The target is a Sortilin N-terminal domain-containing protein from Salmoninae, possibly a single domain of it.

Target sequence: SLAKCSFVSHQVILVLSTISAPLDSFFEGGSSRLYRSADYGKSFHDISHLINNTFIRKEFGLLAGPGNSQQVILTGDTPGLDNPGGVIFTSTDAGVSFKSVQLPFHLAQPITFHFLNPEYLVVISIDGGLWLSLDFGAVWTKVHEG

Starting minibinder sequence: DDDDDEDWIDVAVLVLYDDDDDDGKSFGAMLDLRFPRSDPDIMFKKIREKVLEFLRKFPNSGGPLHVIYIDVR

A model of the two together, with the target as the first chain:
């Protein structure tokens, strides 16, 4: 109704800006900034520090939970670095705070929410493995080798 | 001249909002934008304009959370 549209008690806008590295610049990663507005876009605050200033590739992006606007995931993964895998940043407060989780794998594609339970996350690793989390990304188990 | 190879900022905008009208239903929208790498204040102004345009076209219906991708370049 008109009254509902004129009184939205909670709106958050998250802006992820990404400058990708040139294709021939394999030593230099891209750059990402994360911004948050809780005043309907009138002002934005740089909150990149909450994701450890991590480069977020556009393709892995910024995800919202399908049944809960408070759930947000960002995924940082730069294959070829000396690291065990990607890192995810999860929020249950619409980007006010994030939990950082080091993955034991590199991602082939963005994380997918399970259609029945948004706490369940599914992803394919670059080696073709299928990984599942039942706790919104806190713990991951490889459930298929590919 | 090869000025077509401009520096661009790829921008994902996630709009999250609640219908506070009694049942806790949530809405989300994703906008994919691209801006020249020159002026963040212009970028934010255009982002706000696109979000307002989206909200007018797709009013809060109280349905389940869904994410809509819009290429607004």
């Amino acid at each position: 109704s008109l009254a509902k549209c004129s009184f939205v008690s909670h709106q958050v806008i998250l802006v992820l800006s990404t400058i990708s590295a040139p294709l021939d610049s394999f030593f230099e990663g891209g750059s990402s900034r994360l911004y948050r507005s809780a005043d309907y876009g009138k002002s934005f605050h740089d909150i990149s520090h909450l994701i450890n200033n991590t480069f977020i590739r556009k393709e892995f992006g910024l995800l919202a939970g399908p049944g809960n606007s408070q759930q947000v995931i960002l995924t940082g993964d730069t294959p070829g670095l000396d690291n065990p895998g990607g890192v995810i940043f999860t929020s249950t407060d619409a980007g006010v705070s994030f939990k950082s989780v080091q993955l034991p794998f590199h991602l082939a594609q963005p994380i997918t929410f399970h259609f029945l339970n948004p706490e369940y996350l599914v992803v394919i690793s670059i080696d073709g493995g299928l990984w599942l989390s039942l706790d919104f990304g806190a713990v991951w188990t490889k459930v298929h080798e590919g | 001249d090869d000025d077509d190879d401009e520096d661009w900022i790829d921008v994902a905008v996630l709009v999250l909002y609640d219908d506070d009208d009694d049942d806790g239903k949530s809405f989300g929208a994703m906008l994919d934008l691209r801006f020249p790498r020159s002026d963040p204040d212009i970028m934010f102004k255009k982002i706000r304009e696109k979000v307002l345009e989206f909200l007018r076209k797709f009013p809060n219906s109280g349905g389940p959370l869904h994410v809509i991708y819009i290429d607004v370049r």

All structures and outcomes here are computational, coming from prediction rather than from an assay.

## Variant 1: positions 20 and 44

The first variant makes the binder mutations Asp20→Asn and Phe44→Met. Asp20, in a loop, has no steady target contact, while Phe44, in the second helix, rests against the target's Tyr35 and Phe44. The pair is predicted to impair binding, so the starting design remains the baseline. Met44 keeps both aromatic partners and Asn20 only grazes the target, but binder Ile9 loses target Ser17. Flexible methionine may fit the aromatic patch less snugly, although the two mutations cannot be separated.

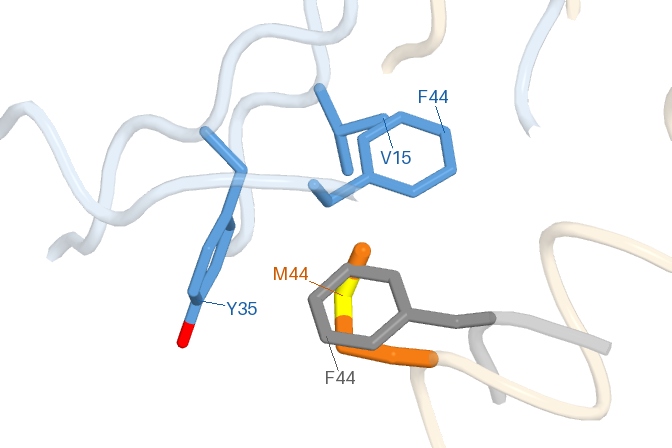
Phe44→Met, with the old side chain in gray, the new one in orange, and target Val15, Tyr35 and Phe44 in blue. These views use one predicted model apiece and draw its polar contacts as dashes; some don't hold up in repeat predictions, and the text doesn't count them.

## Variant 2: positions 8 and 12

Trp8→Met and Ala12→Tyr both fall in the binder's first strand. Trp8 brushes target Thr18 and Ile19, and Ala12 shares a backbone hydrogen bond with target Leu16. This variant is a far poorer predicted binder than the baseline and cannot be placed reliably on the target. A rigid ring at position 12 may disturb the pairing of the strands, or the binder's fold may depend on the tryptophan.

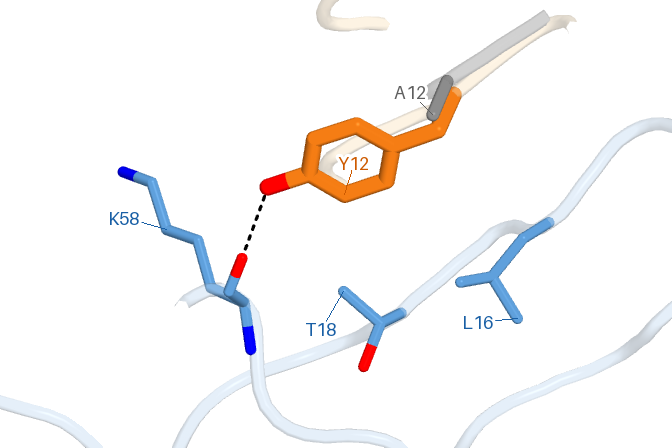
Ala12→Tyr beside target Leu16, Thr18 and Lys58.

## Variant 3: positions 12 and 13

Ala12→Pro alters the same backbone partner of target Leu16, while Val13→Ile enlarges a side chain lying against target Val15. The combination is computed to be strongly unfavorable, and no dependable bound arrangement emerges. Proline is the likelier cause, since it lacks the amide hydrogen used in strand pairing and restricts the backbone's shape.

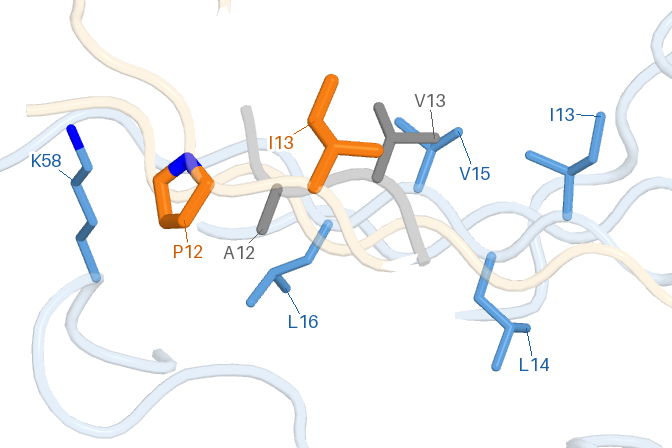
Ala12→Pro and Val13→Ile, overlaid on the baseline pose, with target Ile13, Leu14, Val15 and Leu16.

## Variant 4: positions 37 and 65

Arg37→Ile and Leu65→Gln change binder loop residues that touch, respectively, target Ile19 and target Gly65 and Pro66. Predicted binding is essentially unchanged, and the baseline is kept. Ile37 only skims its former partner, and Gln65 makes no lasting contact. Both loop contacts therefore appear to be peripheral.

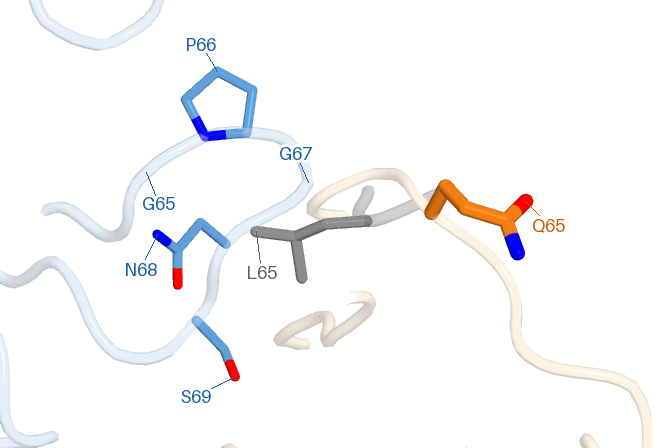
Leu65→Gln near the target segment from Gly65 to Ser69.

## Variant 5: positions 14 and 17

Here Leu14→Phe accompanies Tyr17→Asn. Binder Leu14, in the first strand, pairs its backbone with target Leu14 and nestles among that residue, Leu62, Ala64 and Val72. Binder Tyr17, in a loop, meets target Val8 and Gln11. The mutations are predicted to impair binding severely, leaving the binder's placement uncertain. Phenylalanine may be too bulky for the hydrophobic pocket, though losing the tyrosine ring could also matter.

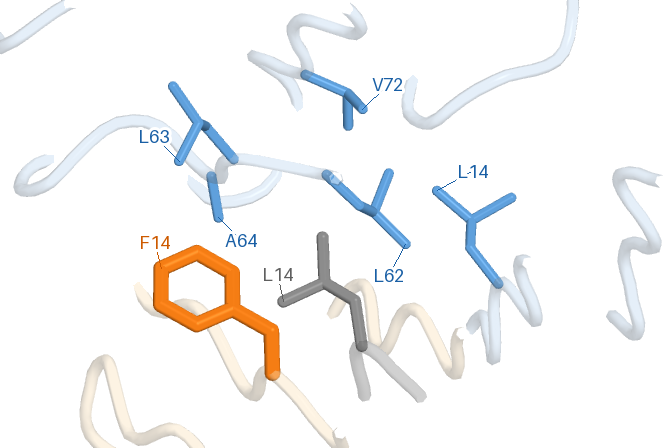
Leu14→Phe, superimposed on the baseline pose, among target Leu14, Leu62, Ala64 and Val72.

## Variant 6: positions 14 and 18

Leu14→Val shortens the side chain in that pocket, and Asp18→Ser replaces a loop residue that hydrogen-bonds to target Ser69. The result is a poorer predicted binder. Val14 retains the backbone bond and still reaches target Leu62 and Ala64, but no longer packs against target Leu14 or Val72, while Ser18 makes only glancing contacts. An underfilled pocket is a plausible explanation.

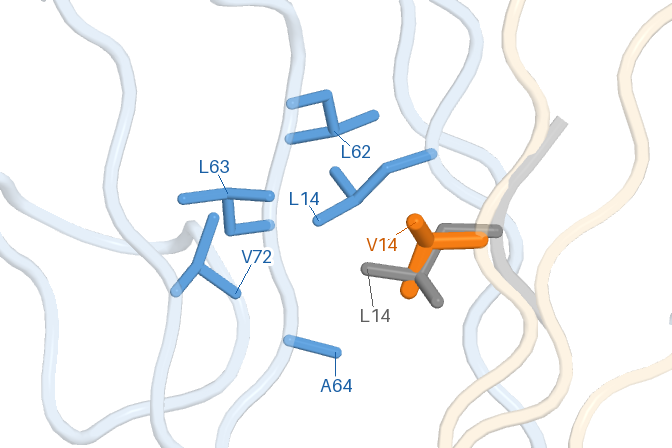
Leu14→Val with target Leu14, Leu62, Ala64 and Val72.

## Variant 7: positions 18 and 26

Asp18→Tyr and Ser26→Met replace two binder loop residues that hydrogen-bond to target Ser69, with Ser26 also lying against target Asn68. Together they are computed to be highly unfavorable. No trustworthy complex is available to inspect, but this polar target loop may accommodate small hydrogen-bonding groups more readily than large side chains.

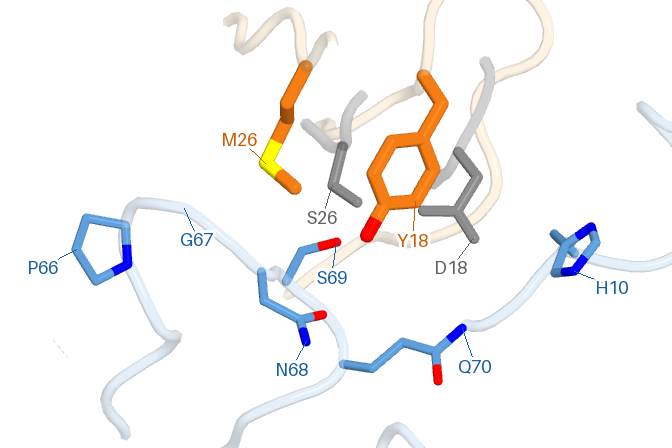
Ser26→Met and Asp18→Tyr near target His10, Asn68, Ser69 and Gln70.

## Variant 8: positions 10 and 27

This variant combines Asp10→Glu with Phe27→Leu. In the first strand, Asp10 pairs its backbone with target Thr18 and both packs against and forms a salt bridge with target Lys58; the loop residue Phe27 grazes target Ser69. The change is predicted to impair binding. Glu10 preserves the backbone bond and salt bridge but loses the packing, binder Ile9 loses target Ile19, and Leu27 has no steady partner. Contacts gained elsewhere do not appear to compensate, so length may matter at position 10 as well as charge.

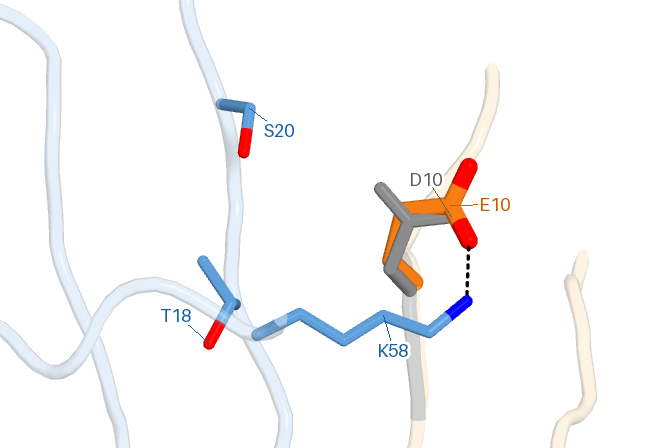
Asp10→Glu alongside target Thr18, Ser20 and Lys58.

## Variant 9: positions 12 and 14

Ala12→Tyr, opposite target Leu16, is now paired with Leu14→Glu, at the pocket lined by target Leu62, Ala64 and Val72. The variant is a much poorer predicted binder, with no well-defined position on the target. Burying a carboxylate among hydrophobic residues is probably costly, but Tyr12 also appears in variant 2, so the glutamate cannot take all the blame.

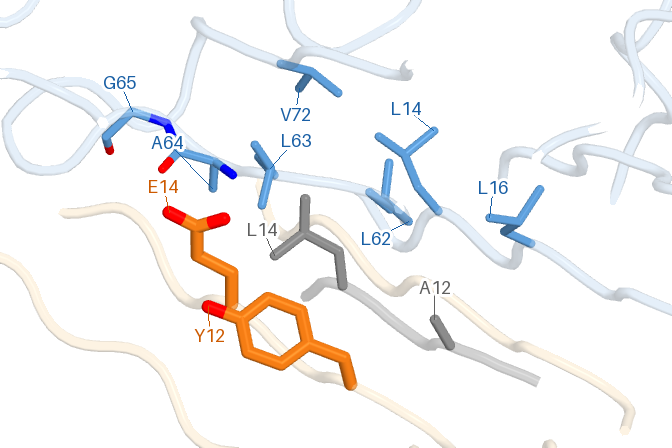
Leu14→Glu and Ala12→Tyr, overlaid on the baseline pose, with target Leu14, Leu16, Leu62, Ala64 and Val72.

## Variant 10: positions 10 and 30

Asp10→Phe removes the charge facing target Lys58, and Met30→Asn changes a second-strand residue that leans on target Leu62. These mutations are predicted to impair binding greatly, and the bound geometry is unresolved. Each plausibly mismatches its surroundings, since phenylalanine cannot form a salt bridge and asparagine offers little nonpolar surface to a leucine.

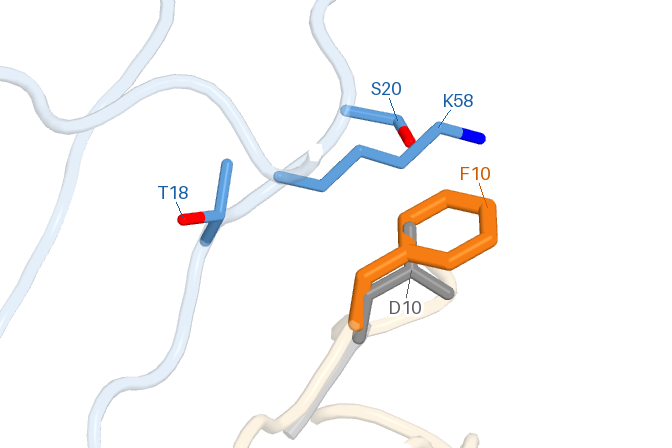
Asp10→Phe with target Thr18, Ser20 and Lys58.

## Variant 11: positions 8 and 30

Trp8→Val shrinks a residue in light contact with target Thr18 and Ile19, while Met30→Pro replaces the methionine against target Leu62. The pair is computed to be very unfavorable and yields no reliable complex. Proline could distort the binder's second strand, although Trp8 is also lost in variant 2 and may matter more than its contacts suggest.

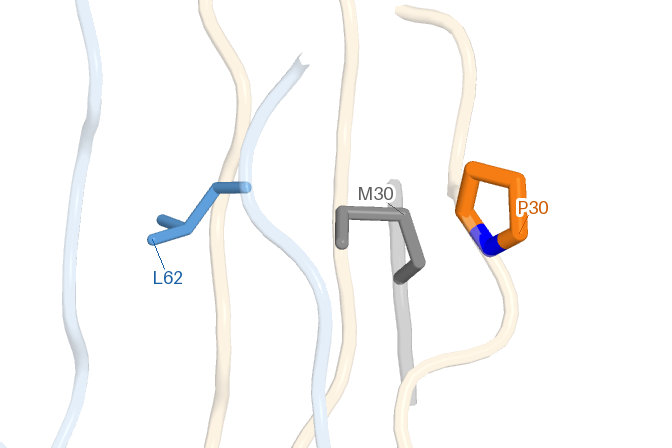
Met30→Pro next to target Leu62.

## Variant 12: positions 18 and 48

Asp18→Thr changes a hydrogen-bond partner of target Ser69. Arg48→Asn shortens a second-helix residue that bonds to the backbone of target Tyr40 and lies along Gly41 and Lys42. Computed binding stays about level, and neither mutation is carried forward. Thr18 instead forms a backbone hydrogen bond with target His10, and Asn48 keeps only Gly41. Either the original contacts contribute little or the new bond offsets their loss.

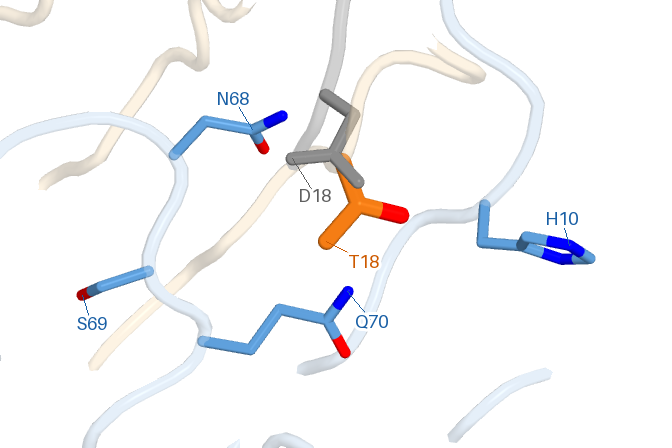
Asp18→Thr near target His10, Asn68, Ser69 and Gln70.

## Variant 13: positions 65 and 67

Leu65→Ile and Val67→Leu are conservative loop mutations. Binder Leu65 touches target Gly65 and Pro66, whereas Val67 has no regular partner. The effect on predicted binding is neutral, so the baseline stands. Neither new residue holds a target contact, which agrees with variant 4 in suggesting that packing from position 65 is dispensable.

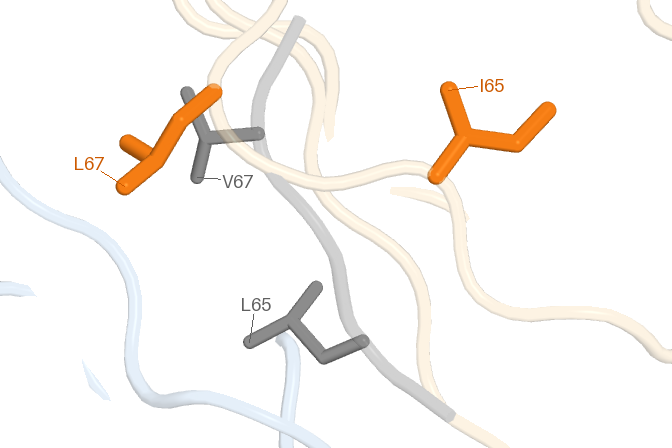
Leu65→Ile and Val67→Leu, with the old binder overlaid on the new pose and no target residue close enough to draw.

## Variant 14: positions 14 and 59

Leu14→Thr changes the occupant of the hydrophobic pocket, and Pro59→Ile replaces a loop residue that just reaches target Cys5. A far poorer predicted binder results, without a credible docked arrangement. Threonine is shorter and more polar than leucine and probably suits the pocket badly, though removing the proline might also reshape its loop.

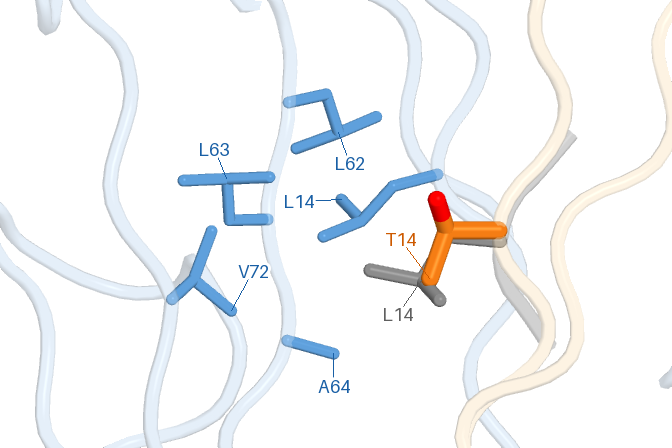
Leu14→Thr among target Leu14, Leu62, Ala64 and Val72.

## Variant 15: positions 14 and 27

Leu14→Ile swaps the pocket residue for its isomer, and Phe27→Tyr adds a hydroxyl to the ring that brushes target Ser69. The combination is predicted to impair binding sharply, and its contacts cannot be assigned with confidence. Branching next to the backbone may fit the pocket poorly. Yet the variant with similarly branched valine suffers less, so isoleucine's extra bulk or Tyr27 may contribute.

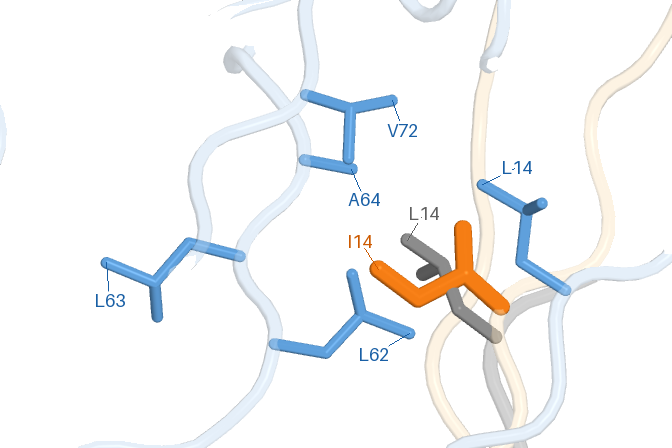
Leu14→Ile with target Leu14, Leu62, Ala64 and Val72.

## Variant 16: positions 11 and 44

Val11→Ser affects a first-strand contact with target Ser17, and Phe44→Gln affects the helix contact with target Tyr35 and Phe44. The variant is computed to be markedly unfavorable and finds no settled place on the target. Both mutations exchange nonpolar side chains for polar ones, which may weaken the packing of strand and helix at once.

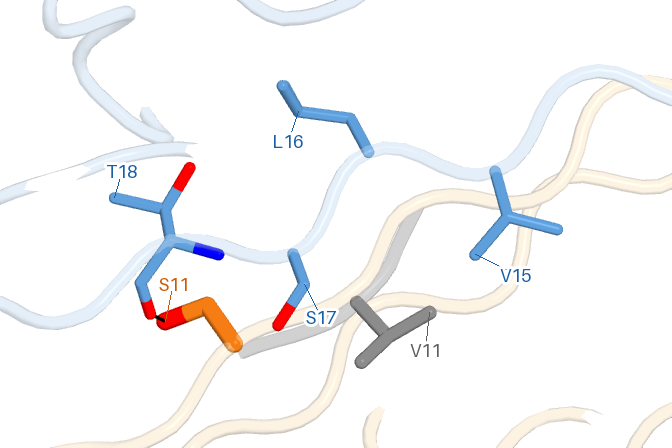
Val11→Ser beside target Val15, Leu16, Ser17 and Thr18.

## Variant 17: positions 12 and 44

Ala12→Arg lengthens a residue whose only contact is its backbone bond to target Leu16, and Phe44→Leu replaces the ring against target Tyr35 and Phe44. The pair is predicted to improve binding and becomes the new baseline.

Arg12 preserves the strand pairing, lies against target Leu62 and hydrogen-bonds to that residue's backbone. Leu44 keeps both aromatic partners and adds target Val15. Elsewhere, binder Leu16 gains target Val12 and binder Met43 gains target Ser17, while binder Leu14 and Met30 lose their packing against target Leu14 and Leu62, respectively. Unlike tyrosine, arginine offers a flexible stem with a strongly hydrogen-bonding tip, and compact leucine may seat the helix better than phenylalanine or methionine. Neither mutation is tested alone, so the credit cannot be divided.

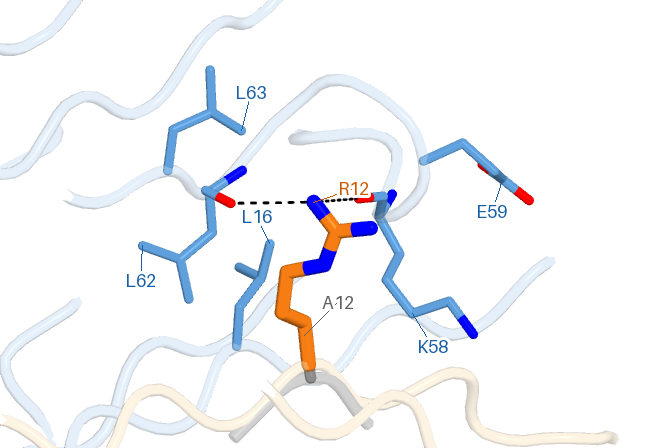
Ala12→Arg with target Leu16, Lys58, Glu59, Leu62 and Leu63.

## Variant 18: positions 16 and 27

Leu16→Ile and Phe27→Leu are added to the baseline carrying Arg12 and Leu44. Binder Leu16, in the first strand, pairs its backbone with target Val12 and packs against Val12, Ser69 and Ala94; Phe27 only skims target Ser69. This variant is a better predicted binder, and both mutations are retained.

The binder shifts on the target. Ile16 keeps the earlier contacts and adds a backbone hydrogen bond to target Tyr40, while Leu27 touches the target only lightly. Binder Asp18 now bonds to target His10, binder Lys25 meets target Asn68, and binder Leu14 regains target Leu14 while losing Leu62. The benefit may come from this overall reseating. Phe27→Leu also occurs in the unfavorable variant 8, so it cannot be assumed helpful by itself.

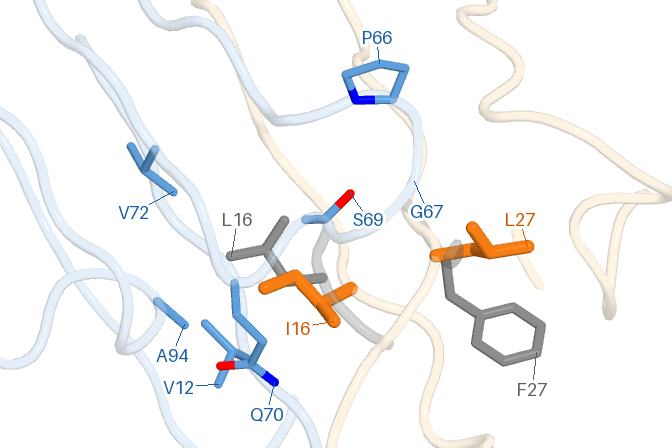
Leu16→Ile and Phe27→Leu near target Val12, Pro66, Gly67, Ser69 and Ala94.

## The resulting design and the target's preferences

The best design overall is variant 18, which carries Ala12→Arg, Leu16→Ile, Phe27→Leu and Phe44→Leu. It is a far better predicted binder than the starting design, and its interface is modelled with confidence.

Final sequence: DDDDDEDWIDVRVLVIYDDDDDDGKSLGAMLDLRFPRSDPDIMLKKIREKVLEFLRKFPNSGGPLHVIYIDVR

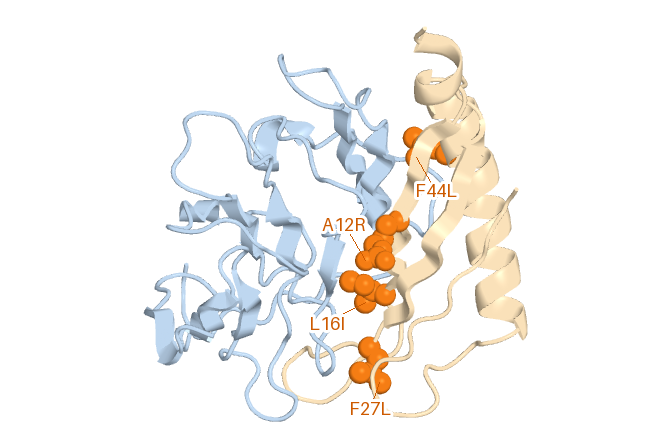
The whole final complex, with the target in pale blue, the binder in pale orange and the side chains that differ from the start as orange spheres.

The predictions favor a binder strand whose positions 10, 12, 14 and 16 pair through the backbone with target Thr18, Leu16, Leu14 and Val12. Along it, they favor aspartate at 10 facing target Lys58, arginine at 12 reaching target Leu62, leucine at 14 against target Leu14 and Ala64, and isoleucine at 16 against target Val12, Ser69 and Ala94. The second helix supplies a further nonpolar surface, with Leu44 against target Val15, Tyr35 and Phe44, supported by binder Ile47 and Val51. Small polar residues appear to suit loop positions 18 and 26, and binder Met30 lies against target Leu62 and Leu63 in the final model. Binder positions 37, 48, 65 and 67 tolerate the substitutions tried.

Because the mutations come in pairs, these preferences remain inferences. With that limit, the predictions weigh against proline in the binder's strands, aromatic rings at 10 or 12, polar replacements at 11, 30 or 44, and bulky residues at 18 and 26. Most consistently, they favor keeping binder Leu14, since every variant that replaces it is a poorer predicted binder.